The target was a bacterial nucleotidyltransferase.

Target sequence: MENKDIRWIQRLNNFKKAFEQLELGVEHVTESNVSLSDLEKEGLIQRFEYTQELAWLSIKDFYEYVGKTDIQGSKDAFQLAIKRGLIDVNHGGALMKSIQSRNKTVHTYNEETANEIFYEIIEEYYDAFLSLKNALEQQQKQRKL

Starting binder sequence: MTEEERERRERELEFLMRDLDLAIIFLEDLYWYAESEEDLERSLEKHAPQFERLARQIERFIESQ

Computed backbone of the complex, before any changes:
């Protein structure tokens, strides 16, 4: 039985690819003396959108693999991750908050909300996604997958 | 064109190329893991604004040359 056939592992790999690009963008911002252009800022927000979606889907696929669960969206996934100790309450709170930010990128995207989400990514969401990546990688390692 | 302007354009191109790579990865994820054709259609519709914004970013980058 190959680990490449396991849905949550393949989802985790895609999550890590999106997170790596988000991480590169955050590091560029925090180390740069030059302000980001609108295109670069929009790109970072898109990386957040992909990462956020793949984060909750990774959690969903993980818990469906380890047991029969019926996760019906990002809120359910993040709440279960907190409840079962996959992620601590502070990073879990940031993941929960990210749901609202993601809805704004779909429904009320403008310069003001883009700037708010941009700073939230740098200050809160990046660290929360990193914590989730590490937690799921630890689960992969413990299960020898 | 100034050296600073050239460097900014190169960074923007690199950002855009990486965003395109991620869009491909994300579309593959939606396609291969959709639970049904109905699920796929809902997912594509949900994320259409993201892809439309990416298309506009490409246009703005090309027009700025």
């Amino acid at each position: 039985m190959e680990n490449k056939d396991i849905r949550w592992i393949q989802r985790l790999n895609n999550f890590k690819k999106a997170f790596e690009q988000l991480e590169l963008g955050v590091e560029h911002v925090t180390e740069s003396n030059v302000s980001l252009s609108d295109l670069e800022k929009e790109g970072l927000i898109q990386r957040f959108e992909y990462t956020q979606e793949l984060a909750w889907l990774s959690i969903k696929d993980f818990y469906e693999y380890v047991g029969k669960t019926d996760i019906q969206g990002s809120k359910d996934a993040f709440q279960l991750a907190i409840k079962r100790g996959l992620i601590d309450v502070n990073h879990g709170g940031a993941l929960m908050k990210s749901i609202q930010s993601r809805n704004k990128t779909v429904h009320t995207y403008n310069e003001e909300t883009a700037n708010e989400i941009f700073y939230e990514i740098i200050e809160e969401y990046y660290d929360a996604f990193l914590s989730l990546k590490n937690a799921l990688e630890q689960q992969q390692k413990q299960r020898k997958l | 064109m100034t050296e600073e302007e050239r460097e900014r354009r190169e960074r923007e191109l690199e950002f855009l190329m990486r965003d395109l790579d991620l869009a491909i990865i994300f579309l593959e994820d939606l396609y291969w893991y959709a639970e049904s054709e109905e699920d796929l259609e809902r997912s594509l519709e949900k994320h259409a604004p993201q892809f439309e914004r990416l298309a506009r970013q490409i246009e703005r980058f090309i027009e700025s040359q």

All structures and effects below were computed from models of the binding interface, not measured.

## Step 1: L22Y

L22Y, in the binder's first helix, diminished predicted binding relative to the starting design, which remained the template. Leucine lay against target A18, Q21, R47 and Y50. Tyrosine kept these contacts and added hydrogen bonds to target R47, Y50 and T51, but binder R18 lost its hydrogen bond to target Q21. The larger ring may have shifted the helix.

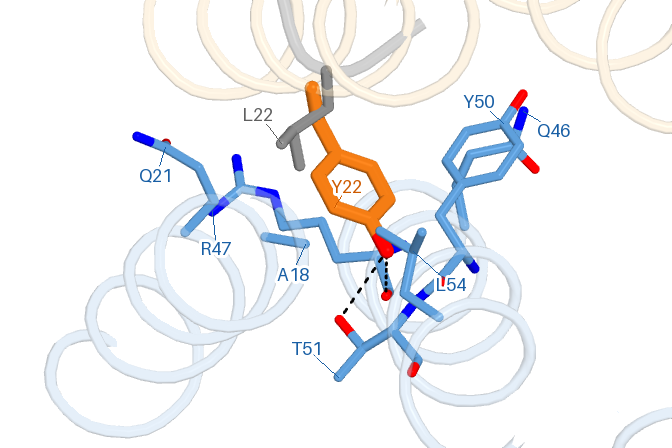
L22Y near target A18, Q21, R47, Y50 and T51, with the old side chain gray, the new one orange and target residues blue. Only one of the repeated predictions is pictured each time, with dashes for its possible hydrogen bonds; the text follows the consensus of the predictions, so the two can differ.

## Step 2: E12K

With E12K in helix 1, the binder was predicted to underperform the template. Glutamate hydrogen-bonded to target S37 and touched L39 and E40, whereas lysine kept only the L39 contact. Losing the acceptor for the serine hydroxyl was a likely cost.

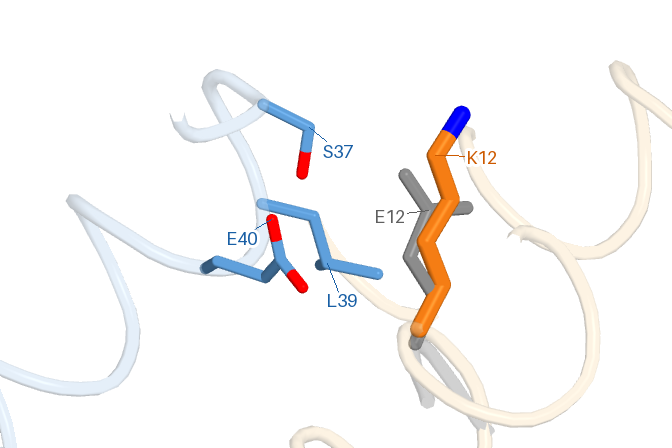
E12K beside target S37, L39 and E40.

## Step 3: D19E, A23F and F26Y

The computed consequence of D19E, A23F and F26Y, all in helix 1, was weakened binding. Binder E19 kept the salt bridge to target R47, residue 23 still only grazed target Y50, and residue 26 stayed against target Y50, E53 and L54. Elsewhere, hydrogen bonds to target Q21 and R102 disappeared and one to E49 formed. No single mutation could be blamed.

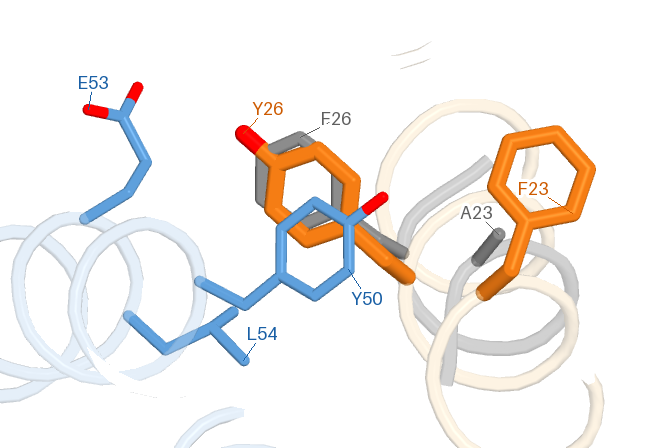
F26Y and A23F with target Y50, E53 and L54.

## Step 4: L16A

Once L16A was made in helix 1, the modelled interaction stayed about as strong as the template's. Leucine had only brushed target L39, and alanine made no lasting contact, so there was probably little to lose. Like the other neutral mutations, it was not kept.

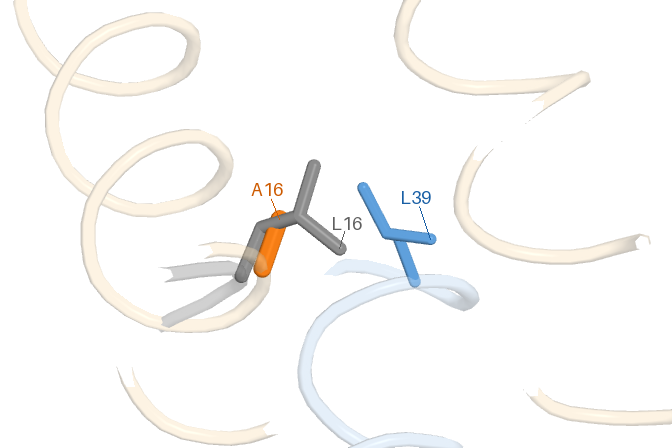
L16A near target L39.

## Step 5: H47F

H47F, in the binder's second helix, was expected to leave affinity roughly intact. Histidine lay against target E53 and hydrogen-bonded to R102, while phenylalanine rested against both. A ring alongside the arginine may have compensated for the lost bond.

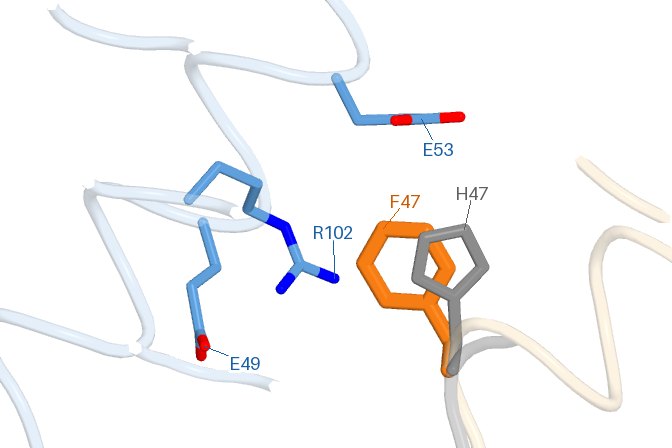
H47F with target E49, E53 and R102.

## Step 6: E35S

According to the prediction, the E35S variant bound much as the template did. In the loop between the binder's helices, glutamate only just reached target R7, and serine held no stable contact. The position appeared peripheral.

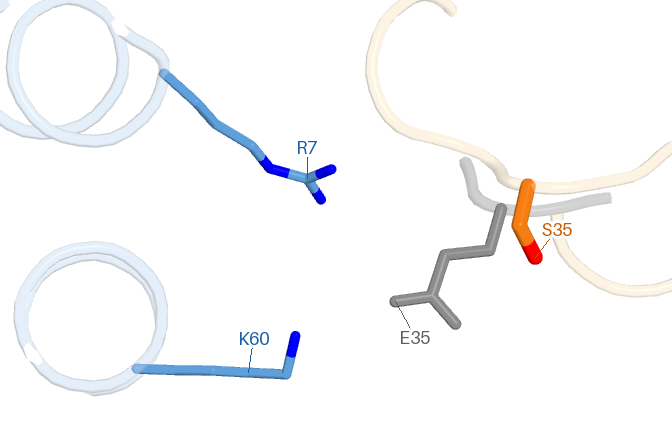
E35S near target R7 and K60.

## Step 7: R53Y

R53Y in helix 2 diminished predicted binding. Arginine formed a salt bridge with target E49, hydrogen-bonded to the T105 backbone and touched Y109. Tyrosine kept the Y109 contact and reached target E42 and Q46, but could not pair with the charge of E49. Binder E35 also came close to the like-charged target E64, which may have added to the cost.

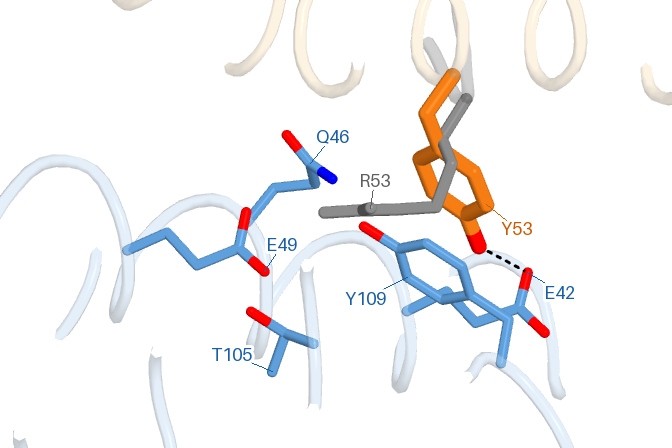
R53Y among target E42, Q46, E49, T105 and Y109.

## Step 8: K46Y

With K46Y in helix 2, the binder roughly matched the template in the prediction. A salt bridge to target E53 gave way to contact with target V106. Either the charge pair contributed little or the new nonpolar contact offset its loss.

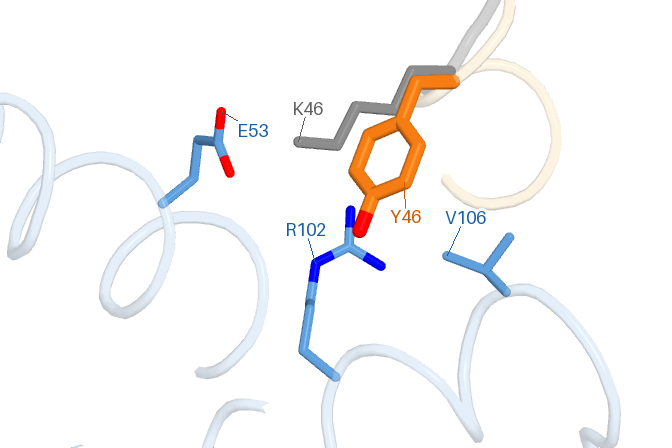
K46Y with target E53, R102 and V106.

## Step 9: R53K

The computed consequence of R53K was essentially preserved binding. Lysine gave up arginine's contacts with target T105 and Y109 but kept the salt bridge to E49. Together with R53Y, this suggested that the positive charge was what mattered at this position.

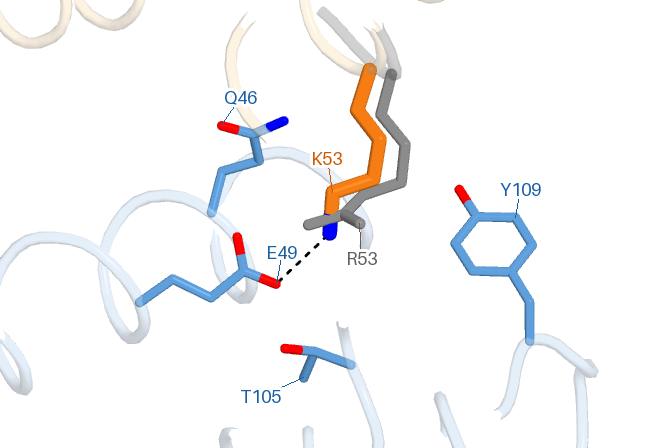
R53K with target Q46, E49, T105 and Y109.

## Step 10: F15K

Once F15K was made in helix 1, the predicted interaction was severely undermined. Phenylalanine had rested against target E40 and R47; with lysine, the binder could no longer be placed reliably on the target. The ring probably served as an anchor that a flexible, charged chain could not replace.

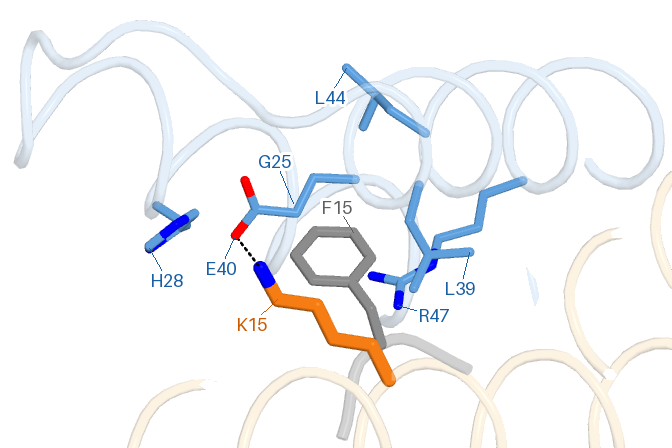
F15K with target H28, E40, L44 and R47.

## Step 11: Y33H

Y33H, near the end of helix 1, was expected to raise affinity, and the variant became the template. Tyrosine contacted target R7, Q10 and R11, with a backbone hydrogen bond to R7. Histidine kept the R7 and R11 interactions and hydrogen-bonded to Q10. A smaller, more polar ring may have suited this polar patch.

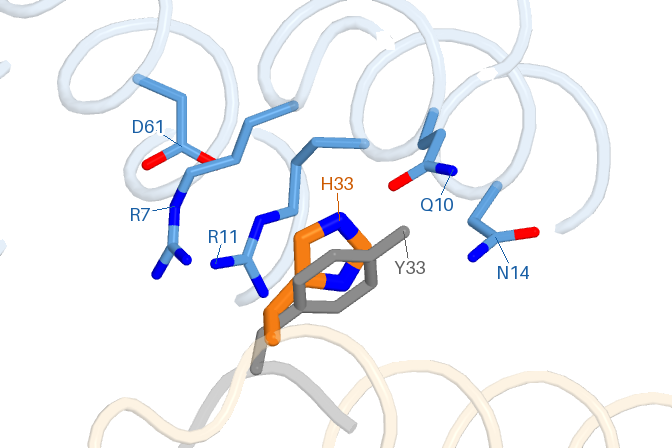
Y33H beside target R7, Q10 and R11.

## Step 12: E35Q

According to the prediction, the E35Q variant bound about as well as the template. In the template, this loop glutamate now formed a salt bridge with target R7, which glutamine only skimmed. Binder H33 also lost its hydrogen bond to target Q10, so neither interaction seemed essential.

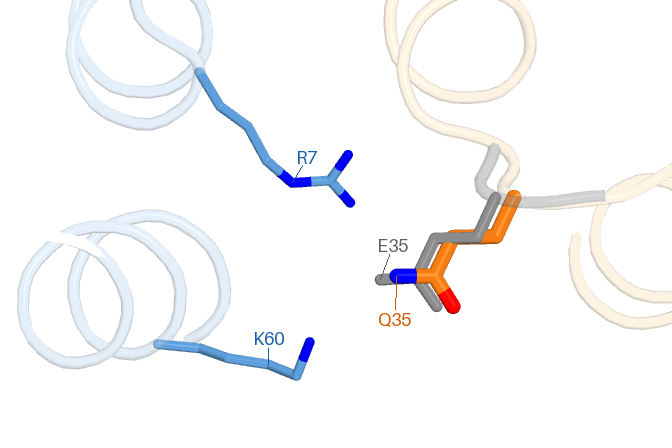
E35Q near target R7 and K60.

## Step 13: R11L, F15Y and F26M

R11L, F15Y and F26M, all in helix 1, together sharply diminished predicted binding. Binder residue 11 lost its salt bridge to target E40. Binder Y15 gained a hydrogen bond to target H28 but no longer touched G43, while binder M26 still met target Y50, E53 and L54. The lost charge pair, the added hydroxyl and the missing ring were all possible causes.

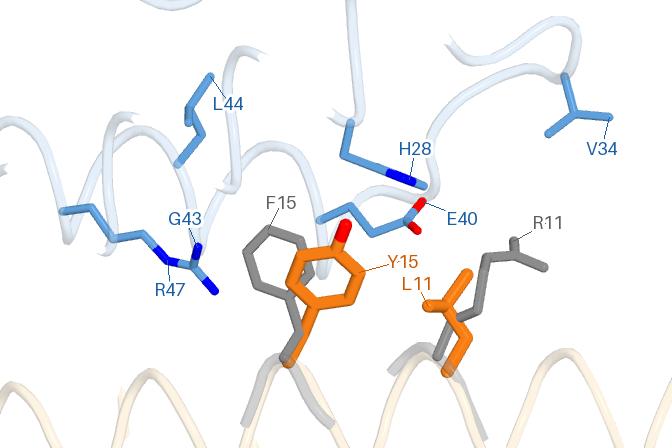
F15Y and R11L with target H28, E40, G43 and R47.

## Step 14: Q57H

With Q57H in helix 2, the binder was predicted to underperform the template. Both side chains hydrogen-bonded to target E42, and histidine also pressed against E42 and Q46. These contacts did not account for the decline.

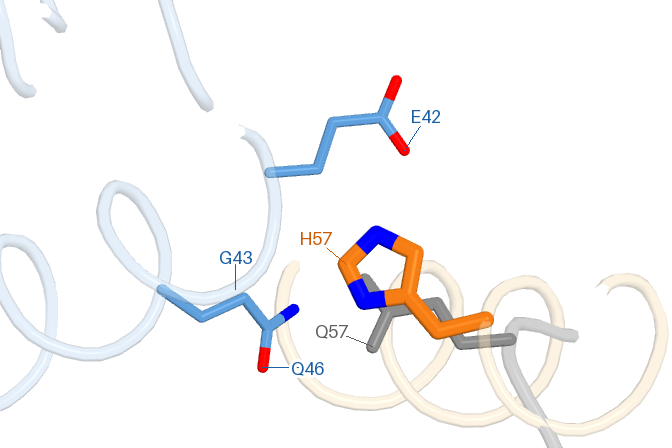
Q57H with target E42, G43 and Q46.

## Step 15: D19N

The computed consequence of D19N in helix 1 was strengthened binding, and the mutation joined the template. Aspartate formed a salt bridge with target R47. Asparagine hydrogen-bonded to both R47 and the backbone of target G43, and binder F15 gained contact with target L44. An amide can donate as well as accept hydrogen bonds, which probably suited this site better than a carboxylate.

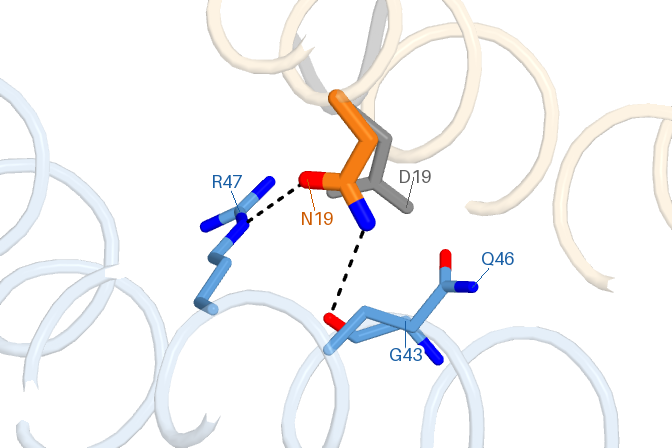
D19N with target G43, Q46 and R47.

## Step 16: R8E, Q50K and Q57L

Once R8E, Q50K and Q57L were made, the modelled interaction was strengthened, and all three were carried forward. In helix 1, binder residue 8 still touched target S37. In helix 2, binder K50 lost a backbone hydrogen bond to target Q46 but lay along E49 as well as Y50. Binder L57 settled against target L39 and E42, which glutamine had only grazed in the preceding model. Closer nonpolar contact and a positive charge near E49 may both have helped, but the mutations were not tested singly.

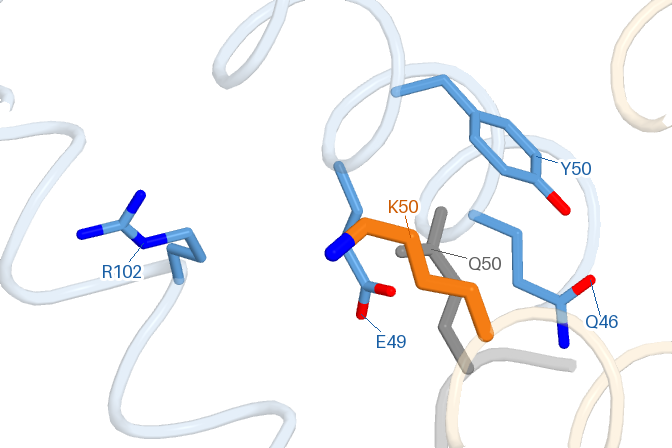
Q50K with target Q46, E49, Y50 and R102.

## Step 17: R60K

R60K in helix 2 was expected to leave affinity about the same. Both side chains formed a salt bridge with target E42, so either positive group seemed to serve.

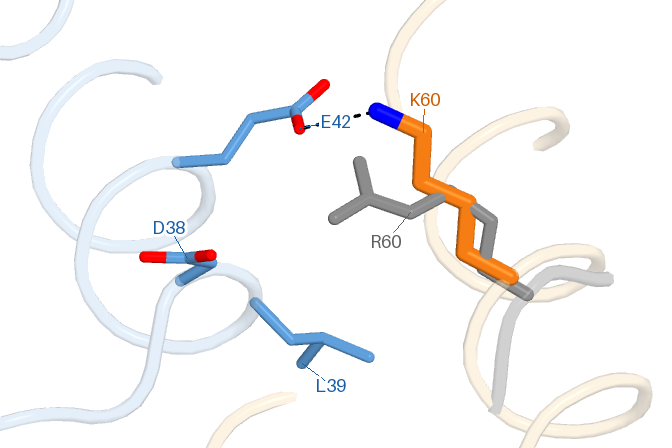
R60K near target D38, L39 and E42.

## Step 18: L16Q, F26M and K50M

According to the prediction, the variant with L16Q, F26M and K50M bound far worse than the template. Binder residue 16 loosened its contact with target L39, residue 26 lost target E53, and residue 50 lost target E49. Both variants containing F26M fared very poorly, hinting that the ring mattered, although each carried other mutations.

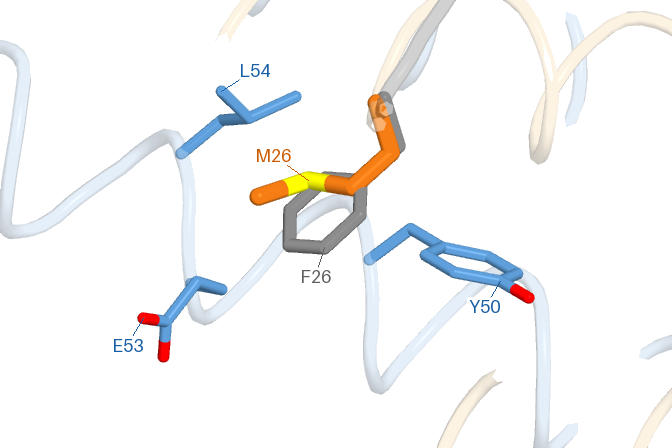
F26M with target Y50, E53 and L54.

## Step 19: L57H

L57H diminished predicted binding. Histidine hydrogen-bonded to target E42 and touched Q46, but gave up leucine's contact with L39. Since it had also fallen short of glutamine, its rigid ring may have fitted here less well than either aliphatic chain.

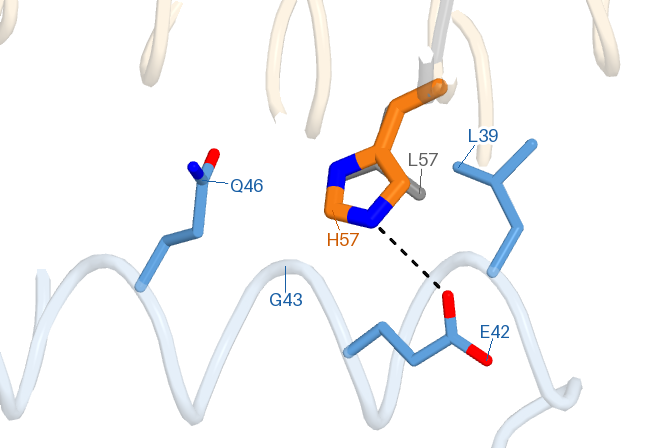
L57H with target L39, E42, G43 and Q46.

## Final design

The best design came from step 16 and carried R8E, D19N, Y33H, Q50K and Q57L. It was predicted to bind far better than the starting design, with a confidently modelled interface.

Final binder sequence: MTEEEREERERELEFLMRNLDLAIIFLEDLYWHAESEEDLERSLEKHAPKFERLARLIERFIESQ

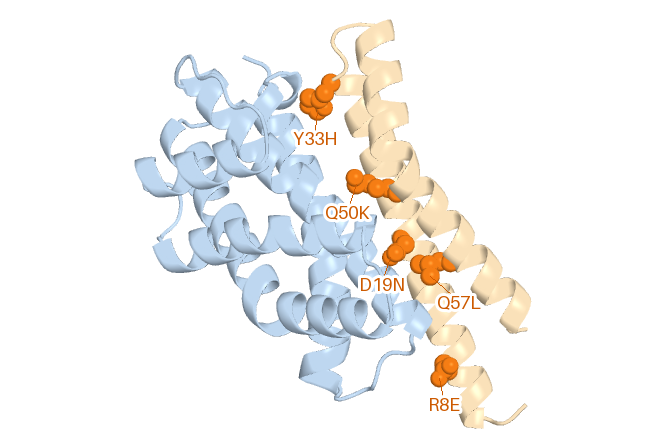
The final complex, with the target pale blue, the binder pale orange and the side chains that differ from the start as orange spheres.

## What the target wants from a binder

Along binder helix 1, the predictions favored phenylalanine at 15 against target E40, G43, L44 and R47, and leucine over tyrosine at 22, beside target Y50. Phenylalanine at 26, against target Y50 and L54, looked worth keeping, though it was never changed alone. Among polar residues, they favored glutamate at 12 for target S37, asparagine at 19 for target G43 and R47, and histidine at 33 near target R7, Q10 and R11.

Along helix 2, they favored a positive charge at 53 for target E49, and either arginine or lysine served at 60 for target E42. Leucine at 57, against target L39, and lysine at 50 belonged to the best combination. Binder positions 16, 35, 46 and 47 tolerated the single mutations tried.

The predictions disfavored lysine at 12 and especially at 15, tyrosine at 22 or 53, and histidine at 57. Those larger or more rigid rings made new contacts yet lowered predicted binding, suggesting that fit counted for more than added contact.